Interviewer: The target is an archaeal putative ribosomal RNA large subunit methyltransferase H.

Target sequence: MGSLLFEVAFAFFPNGHHPMEIRWKDWFMVLSIRQRIEEAHSGVHGMGRFTVHAHGVPKEKAMRELIEMYGRRIKARGISIEFHSAKLEPDAYVDRLLTKRGNLILLDEGGEQDDSVAFAKRFEHWQLASDGVHFAIGPAEGWPDHLGLANLQRLSLSCMTFPHELATVLLVEQLYRATEIQRGSGYHKA

Starting minibinder: SLLREIKEEQRELVAAMQRFVEEALRKERDPKVRKLLEQLQRLLGMIEEMIEEAGENPGELAHVLQQIERVLQMIRNDPAIRRLAQEYLRSQ

Co-folded model of the target and the binder:
């Protein structure tokens, strides 16, 4: 029975491809899983949370202090920071990220770039979504070759390359700046 | 109950995908493809644990479903893995 579920689920494509040999009852079974969960889940009020993930705690004192300072400012604003053990192999770090609830966005120098105002607008959009959002800083050696990374959204802080600890500082500062833009403070000077 | 039935269906689906990966690992000799299959094997094991730990809770079961869908996308999106899955399913 599980093999039939796999066959039907595997044949289902987001762009509407339907294999002709799959019977309608088996098609209904797979497609109904999402519907049945949604019916049981009706009325749920999800509040979007943000988590910044990094591989290893910051070793440089200056970086640690800046991350901690901005981290305290944004914690009450729904943004937390999670440091993963430096002993995790890069693949294992990715495995843990992929299992997090919500959207996973990778920090990558080849990713989509925003200025601070555009980033604040995207942040506002993410806040309105019911799912959580995870930003992940890659390991010091970079993102490994992992199947789960191929289709993830990628964000770039700059076309330049930064050490992962400094990239963490910059991301947390930009999140703080985005929240200050939303508050209408004079912190962001355009 | 409805949530219990969904949880069991998710368990059966994950078990079927695990059997596919195990069969493919027994046959595949290309180190690059084997590495990809091992990534899938680890993720499926983590999803299996999520299912066992999940209560009859819609939010937890929705998260499990999201993870299953990610694995299905990984299988469909890599040409070598997709071909192996198609061959496996034809043999079933």
């Amino acid at each position: 029975m599980g093999s039939l579920l796999f066959e039907v689920a595997f044949a289902f494509f987001p762009n509407g491809h339907h294999p002709m040999e799959i019977r309608w009852k088996d098609w209904f079974m797979v497609l109904s899983i999402r519907q049945r969960i949604e019916e049981a889940h009706s009325g749920v009020h999800g509040m979007g949370r943000f988590t910044v993930h990094a591989h290893g705690v910051p070793k440089e004192k200056a970086m640690r202090e800046l991350i901690e300072m901005y981290g305290r400012r944004i914690k009450a604003r729904g943004i937390s920071i999670e440091f993963h053990s430096a002993k995790l192999e890069p693949d294992a770090y990715v495995d843990r990220l992929l299992t997090k609830r919500g959207n996973l966005i990778l920090l990558d120098e080849g990713g989509e770039q925003d200025d601070s105002v555009a980033f604040a607008k995207r942040f506002e959009h993410w806040q309105l979504a019911s799912d959580g959002v995870h930003f992940a800083i890659g390991p010091a050696e970079g993102w490994p070759d992992h199947l789960g990374l191929a289709n993830l959204q990628r964000l770039s802080l700059s076309c330049m390359t930064f050490p992962h600890e400094l990239a963490t500082v910059l991301l947390v500062e930009q999140l703080y700046r985005a929240t200050e833009i939303q508050r209408g403070s004079g912190y962001h000077k355009a | 109950s409805l949530l219990r039935e969904i949880k069991e269906e998710q368990r059966e689906l994950v078990a079927a995908m695990q059997r596919f990966v195990e069969e493919a690992l027994r046959k595949e000799r290309d180190p690059k493809v084997r590495k990809l299959l091992e990534q899938l094997q680890r993720l499926l094991g983590m999803i299996e644990e999520m299912i066992e730990e999940a209560g009859e809770n819609p939010g937890e079961l929705a998260h499990v479903l999201q993870q299953i869908e990610r694995v299905l996308q990984m299988i469909r999106n890599d040409p070598a893995i997709r071909r192996l899955a198609q061959e496996y399913l034809r043999s079933q």

Designer: All structures and binding outcomes here are computed predictions, not measurements.

Interviewer: What does E to Q at position 5 do?

Designer: It is predicted to be harmless. Both side chains, in the binder's first helix, only graze target R36, so the charge seems dispensable. The starting design remains the baseline.

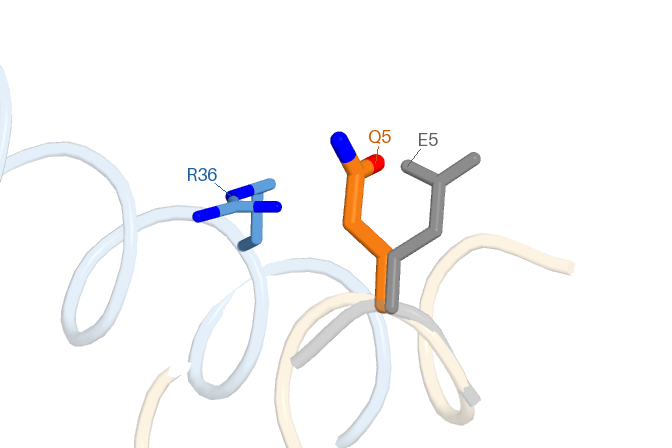
E to Q at position 5 near target R36, with the old side chain gray, the new one orange and target residues blue. Here and below, any dashes link polar atoms that lie close in one sampled model; the text counts only contacts that most of the models share.

Interviewer: And R to A at position 42?

Designer: That variant scores far below the baseline. R42, in helix 2, forms salt bridges with target D91 and D95. Alanine cannot pair with these acids, which may be why no reliable bound arrangement emerges.

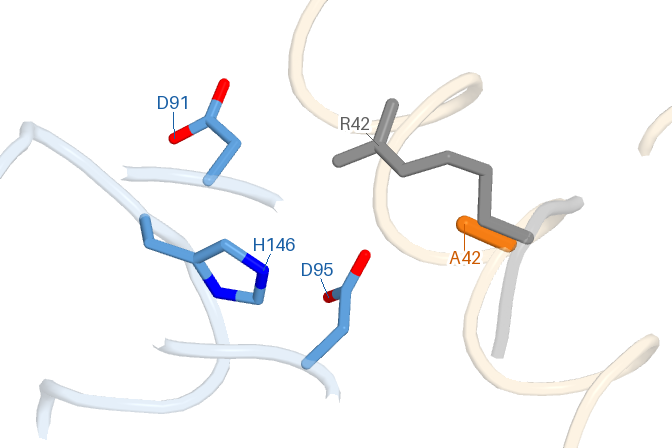
R to A at position 42, with target D91, D95 and H146.

Interviewer: How about I to V at position 75?

Designer: It is predicted to bind more weakly. I75, in helix 3, rests against target F6 and F10. Valine, a carbon shorter, apparently cannot keep a steady hold, and binder L13 and A85 also lose contacts with those rings.

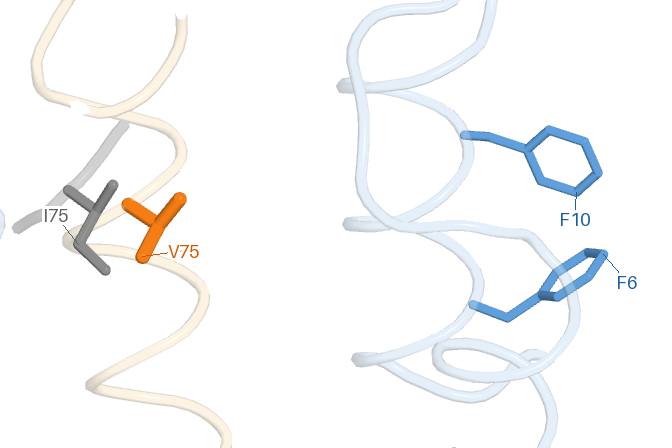
I to V at position 75, with target F6 and F10.

Interviewer: What about M to V at position 74?

Designer: The substitution is predicted to be very harmful. M74 extends from helix 3 to target L147 and G148. With valine the complex has no dependable placement, perhaps because a short, branched side chain lacks the reach and suits a helix less well.

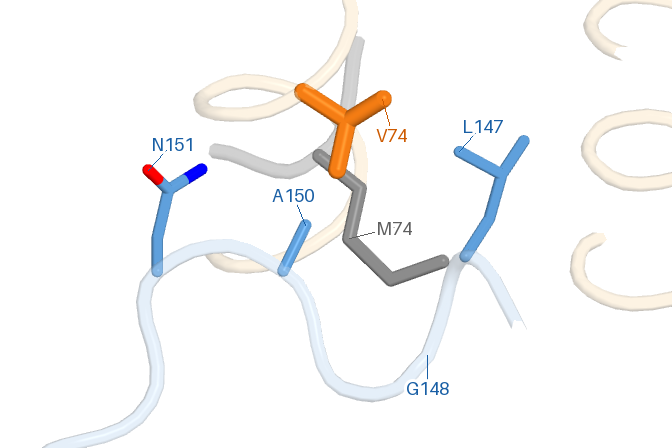
M to V at position 74, with target L147, G148, A150 and N151.

Interviewer: E to D at position 12?

Designer: It scores level with the baseline. E12, in helix 1, brushes target M1, G2 and L5, and aspartate still brushes M1 and G2. Little seems to depend on it.

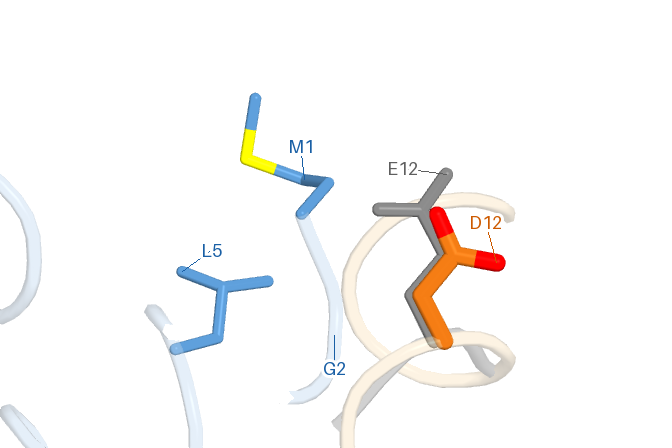
E to D at position 12, with target M1, G2 and L5.

Interviewer: How does L to K at position 72 fare?

Designer: It is predicted to bind more tightly and becomes the baseline. L72, in helix 3, lies against target F6 and A9, whereas lysine only skims V30. The binder shifts, and its L13, A16 and M17 lose contacts with target F6 and G2. Those losses don't explain the gain, though lysine may favor a different seating.

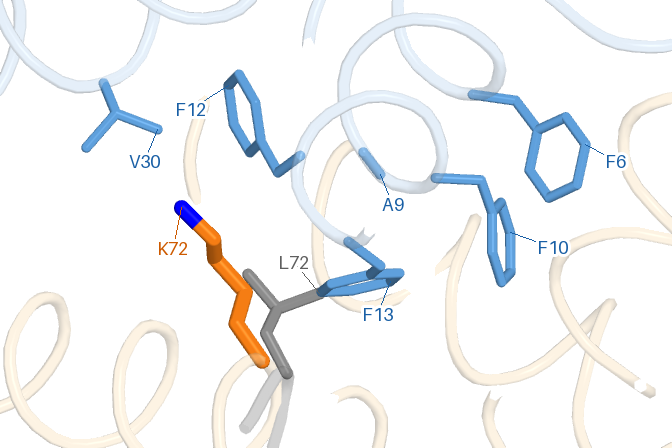
L to K at position 72, with target F6, A9, F10, F12, F13 and V30.

Interviewer: And E to M at position 60?

Designer: That is a poorer predicted binder. Both residues, in helix 3, have only marginal contact with target R101. The binder moves, and its N77 gains a hydrogen bond to target N151. Losing a negative charge near arginine might matter, but the contacts give no clear cause.

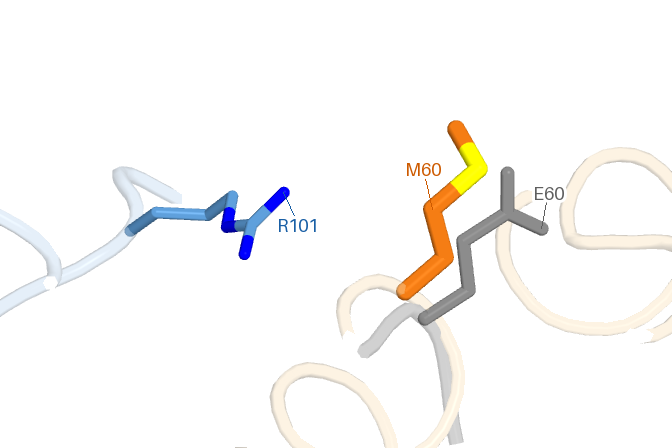
E to M at position 60, with target R101.

Interviewer: What happens with Y to R at position 88?

Designer: The variant scores below the baseline. Y88, in helix 4, now just grazes target F10, and arginine grazes S3 and F6. Such faint contacts leave the drop unexplained.

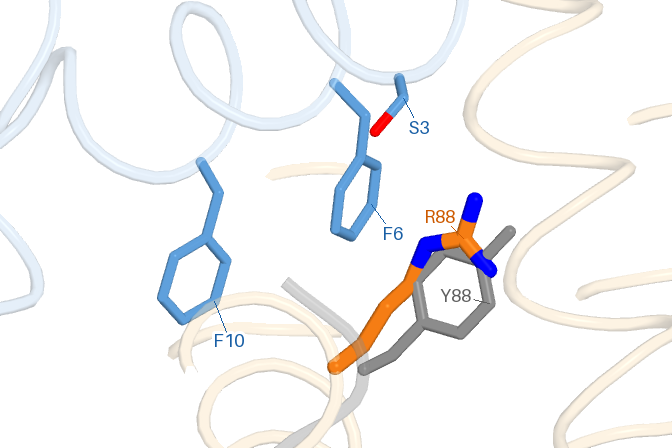
Y to R at position 88, with target S3, F6 and F10.

Interviewer: K to I at position 72?

Designer: It is predicted to be harmful, so lysine stays. Isoleucine trades a light touch on target V30 for packing against W27, and binder E9 gains contact with target I33. Since leucine also trails lysine, this position seems to prefer a flexible, charged side chain to a hydrophobic one.

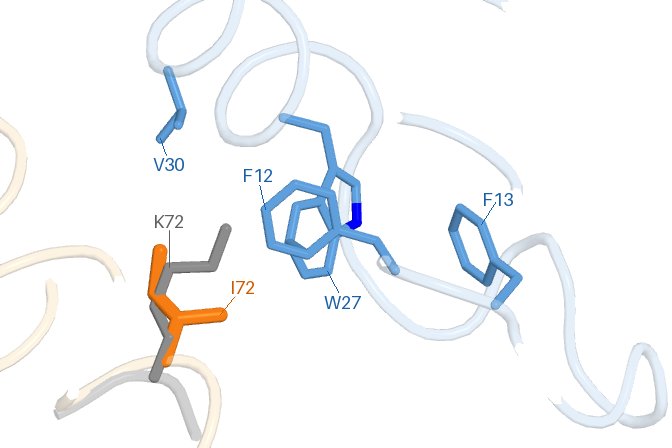
K to I at position 72, with target F12, F13, W27 and V30.

Interviewer: What about Q to H at position 67?

Designer: It is predicted to bind much more weakly. Q67, in helix 3, hydrogen-bonds to the backbone of target L98. Histidine keeps that bond, and also bonds to the backbone of T99 and leans on that residue, but the binder shifts. The rigid ring may fit only at a cost to the wider interface.

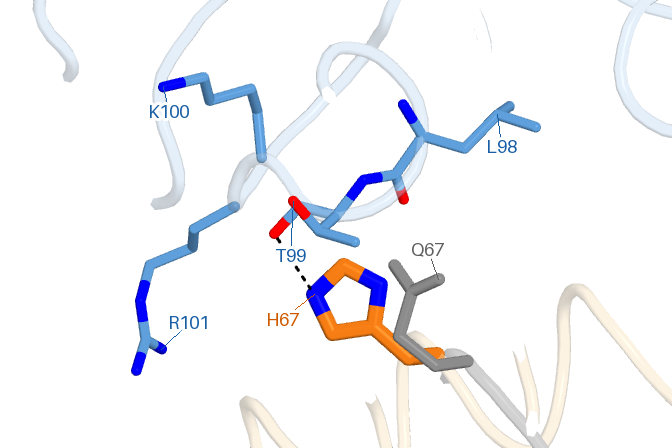
Q to H at position 67, with target L98, T99, K100 and R101.

Interviewer: And P to H at position 58?

Designer: This gives a poorer predicted binder. P58 begins helix 3 and sits against target A40 and H41. Histidine keeps H41 but exchanges A40 for packing and a backbone hydrogen bond at I37. The binder moves, suggesting the larger ring is awkward here.

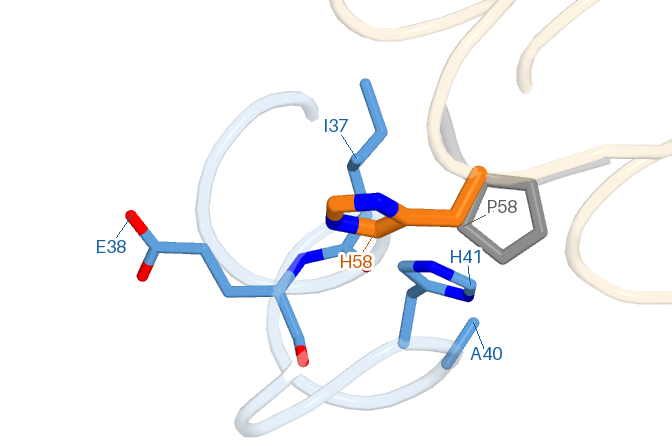
P to H at position 58, with target I37, E38, A40 and H41.

Interviewer: How about L to Q at position 36?

Designer: The substitution is predicted to be helpful and joins K72 in the baseline. Both side chains lie against target L147 from helix 2. The binder resettles, and its M17 meets target W24. The benefit may come from that repositioning, as the local contact doesn't explain it.

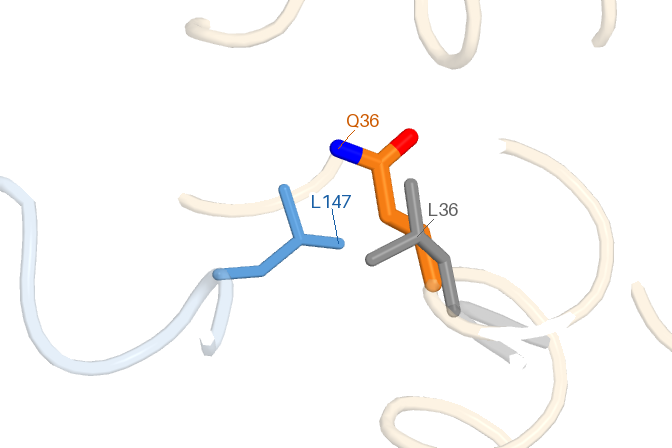
L to Q at position 36, with target L147.

Interviewer: What does Q to N at position 67 do?

Designer: It scores above the baseline and is carried forward. Asparagine keeps contact with target T99 and moves its hydrogen bond from the backbone of L98 to that of T99. Binder L43 gains contacts with target D95 and L98, and binder H63 bonds to the backbone of target R101, while binder M17 and M50 lose W24 and T99 respectively. Histidine also reaches T99, so asparagine's advantage is probably its compactness, which may let helix 3 nestle closer.

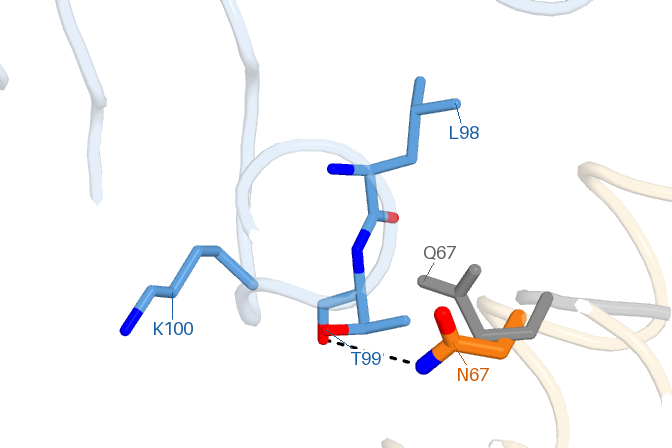
Q to N at position 67, with target L98, T99 and K100.

Interviewer: L to K at position 89?

Designer: Predicted binding is about unchanged, so leucine stays. L89, in helix 4, rests on target W24. Lysine instead puts a positive charge near target R23, while binder K72 gains a salt bridge with target D26. These effects may cancel.

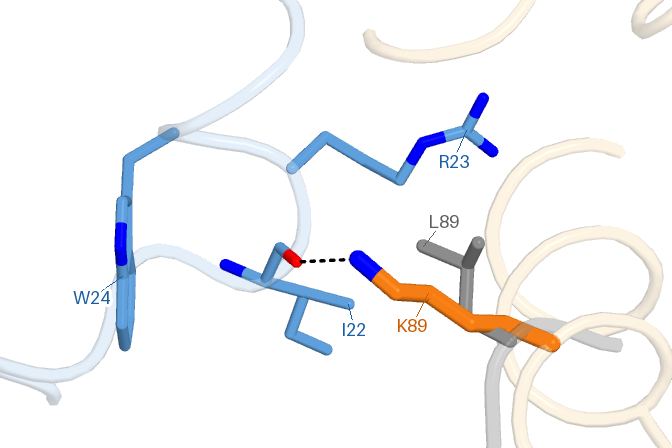
L to K at position 89, with target I22, R23 and W24.

Interviewer: And P to G at position 58?

Designer: It is predicted to be harmless, and the baseline stands. Glycine gives up proline's packing against target A40 and H41, retaining a faint touch on H41, and binder E9 loses target I33. Taken with histidine, this suggests that avoiding bulk matters more than proline's own contacts.

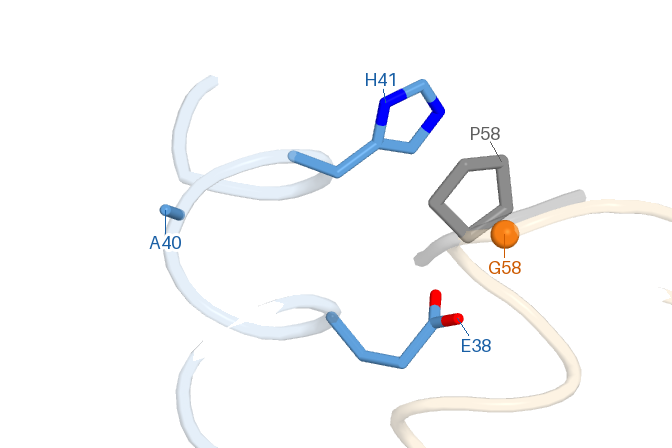
P to G at position 58, with target E38, A40 and H41.

Interviewer: What about E to P at position 69?

Designer: The variant is a far poorer predicted binder. E69 lies against target V30 and forms a salt bridge with R34, which proline merely grazes. The binder shifts, and its L43 loses target D95 and L98. Proline both removes the charge and probably distorts the middle of helix 3, and these effects can't be separated.

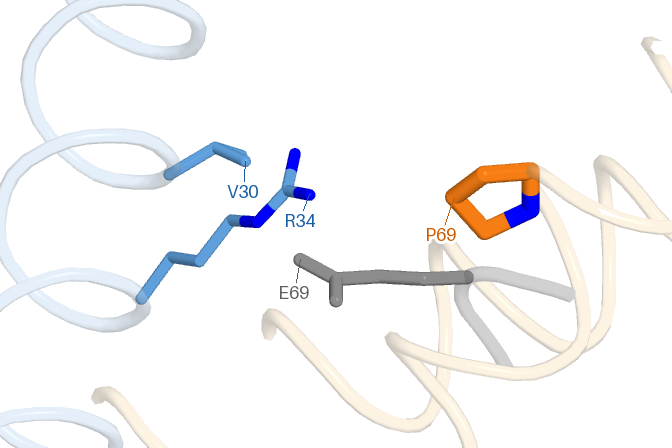
E to P at position 69, with target V30 and R34.

Interviewer: Which design comes out best?

Designer: The one combining L to K at position 72, L to Q at position 36 and Q to N at position 67. It scores far above the start, with a confidently predicted interface.

Final sequence: SLLREIKEEQRELVAAMQRFVEEALRKERDPKVRKQLEQLQRLLGMIEEMIEEAGENPGELAHVLQNIERVKQMIRNDPAIRRLAQEYLRSQ

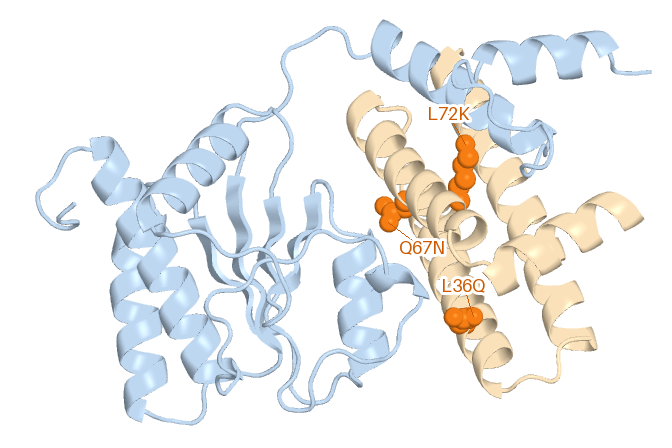
The final complex, with the target pale blue, the binder pale orange and side chains that differ from the start as orange spheres.

Interviewer: What does this target want from a binder?

Designer: The predictions favor an interface carried largely by binder helices 2 and 3. They favor arginine at 42 facing target D91 and D95, a long hydrophobic side chain at 74 against target L147 and G148, and a helix-compatible residue at 69, where glutamate pairs with target R34. A compact amide suits 67, beside the target's T99 backbone. Lysine at 72, which ends up against target W27, and glutamine at 36 both do better than leucine.

Binder positions 5, 12 and 89 tolerate the changes tried, and 58 accepts proline or glycine. The predictions disfavor histidine at 58 or 67, proline at 69, valine at 74 or 75, methionine at 60 and arginine at 88. Extra local contacts alone are a poor guide, since the way the whole binder settles appears to matter too.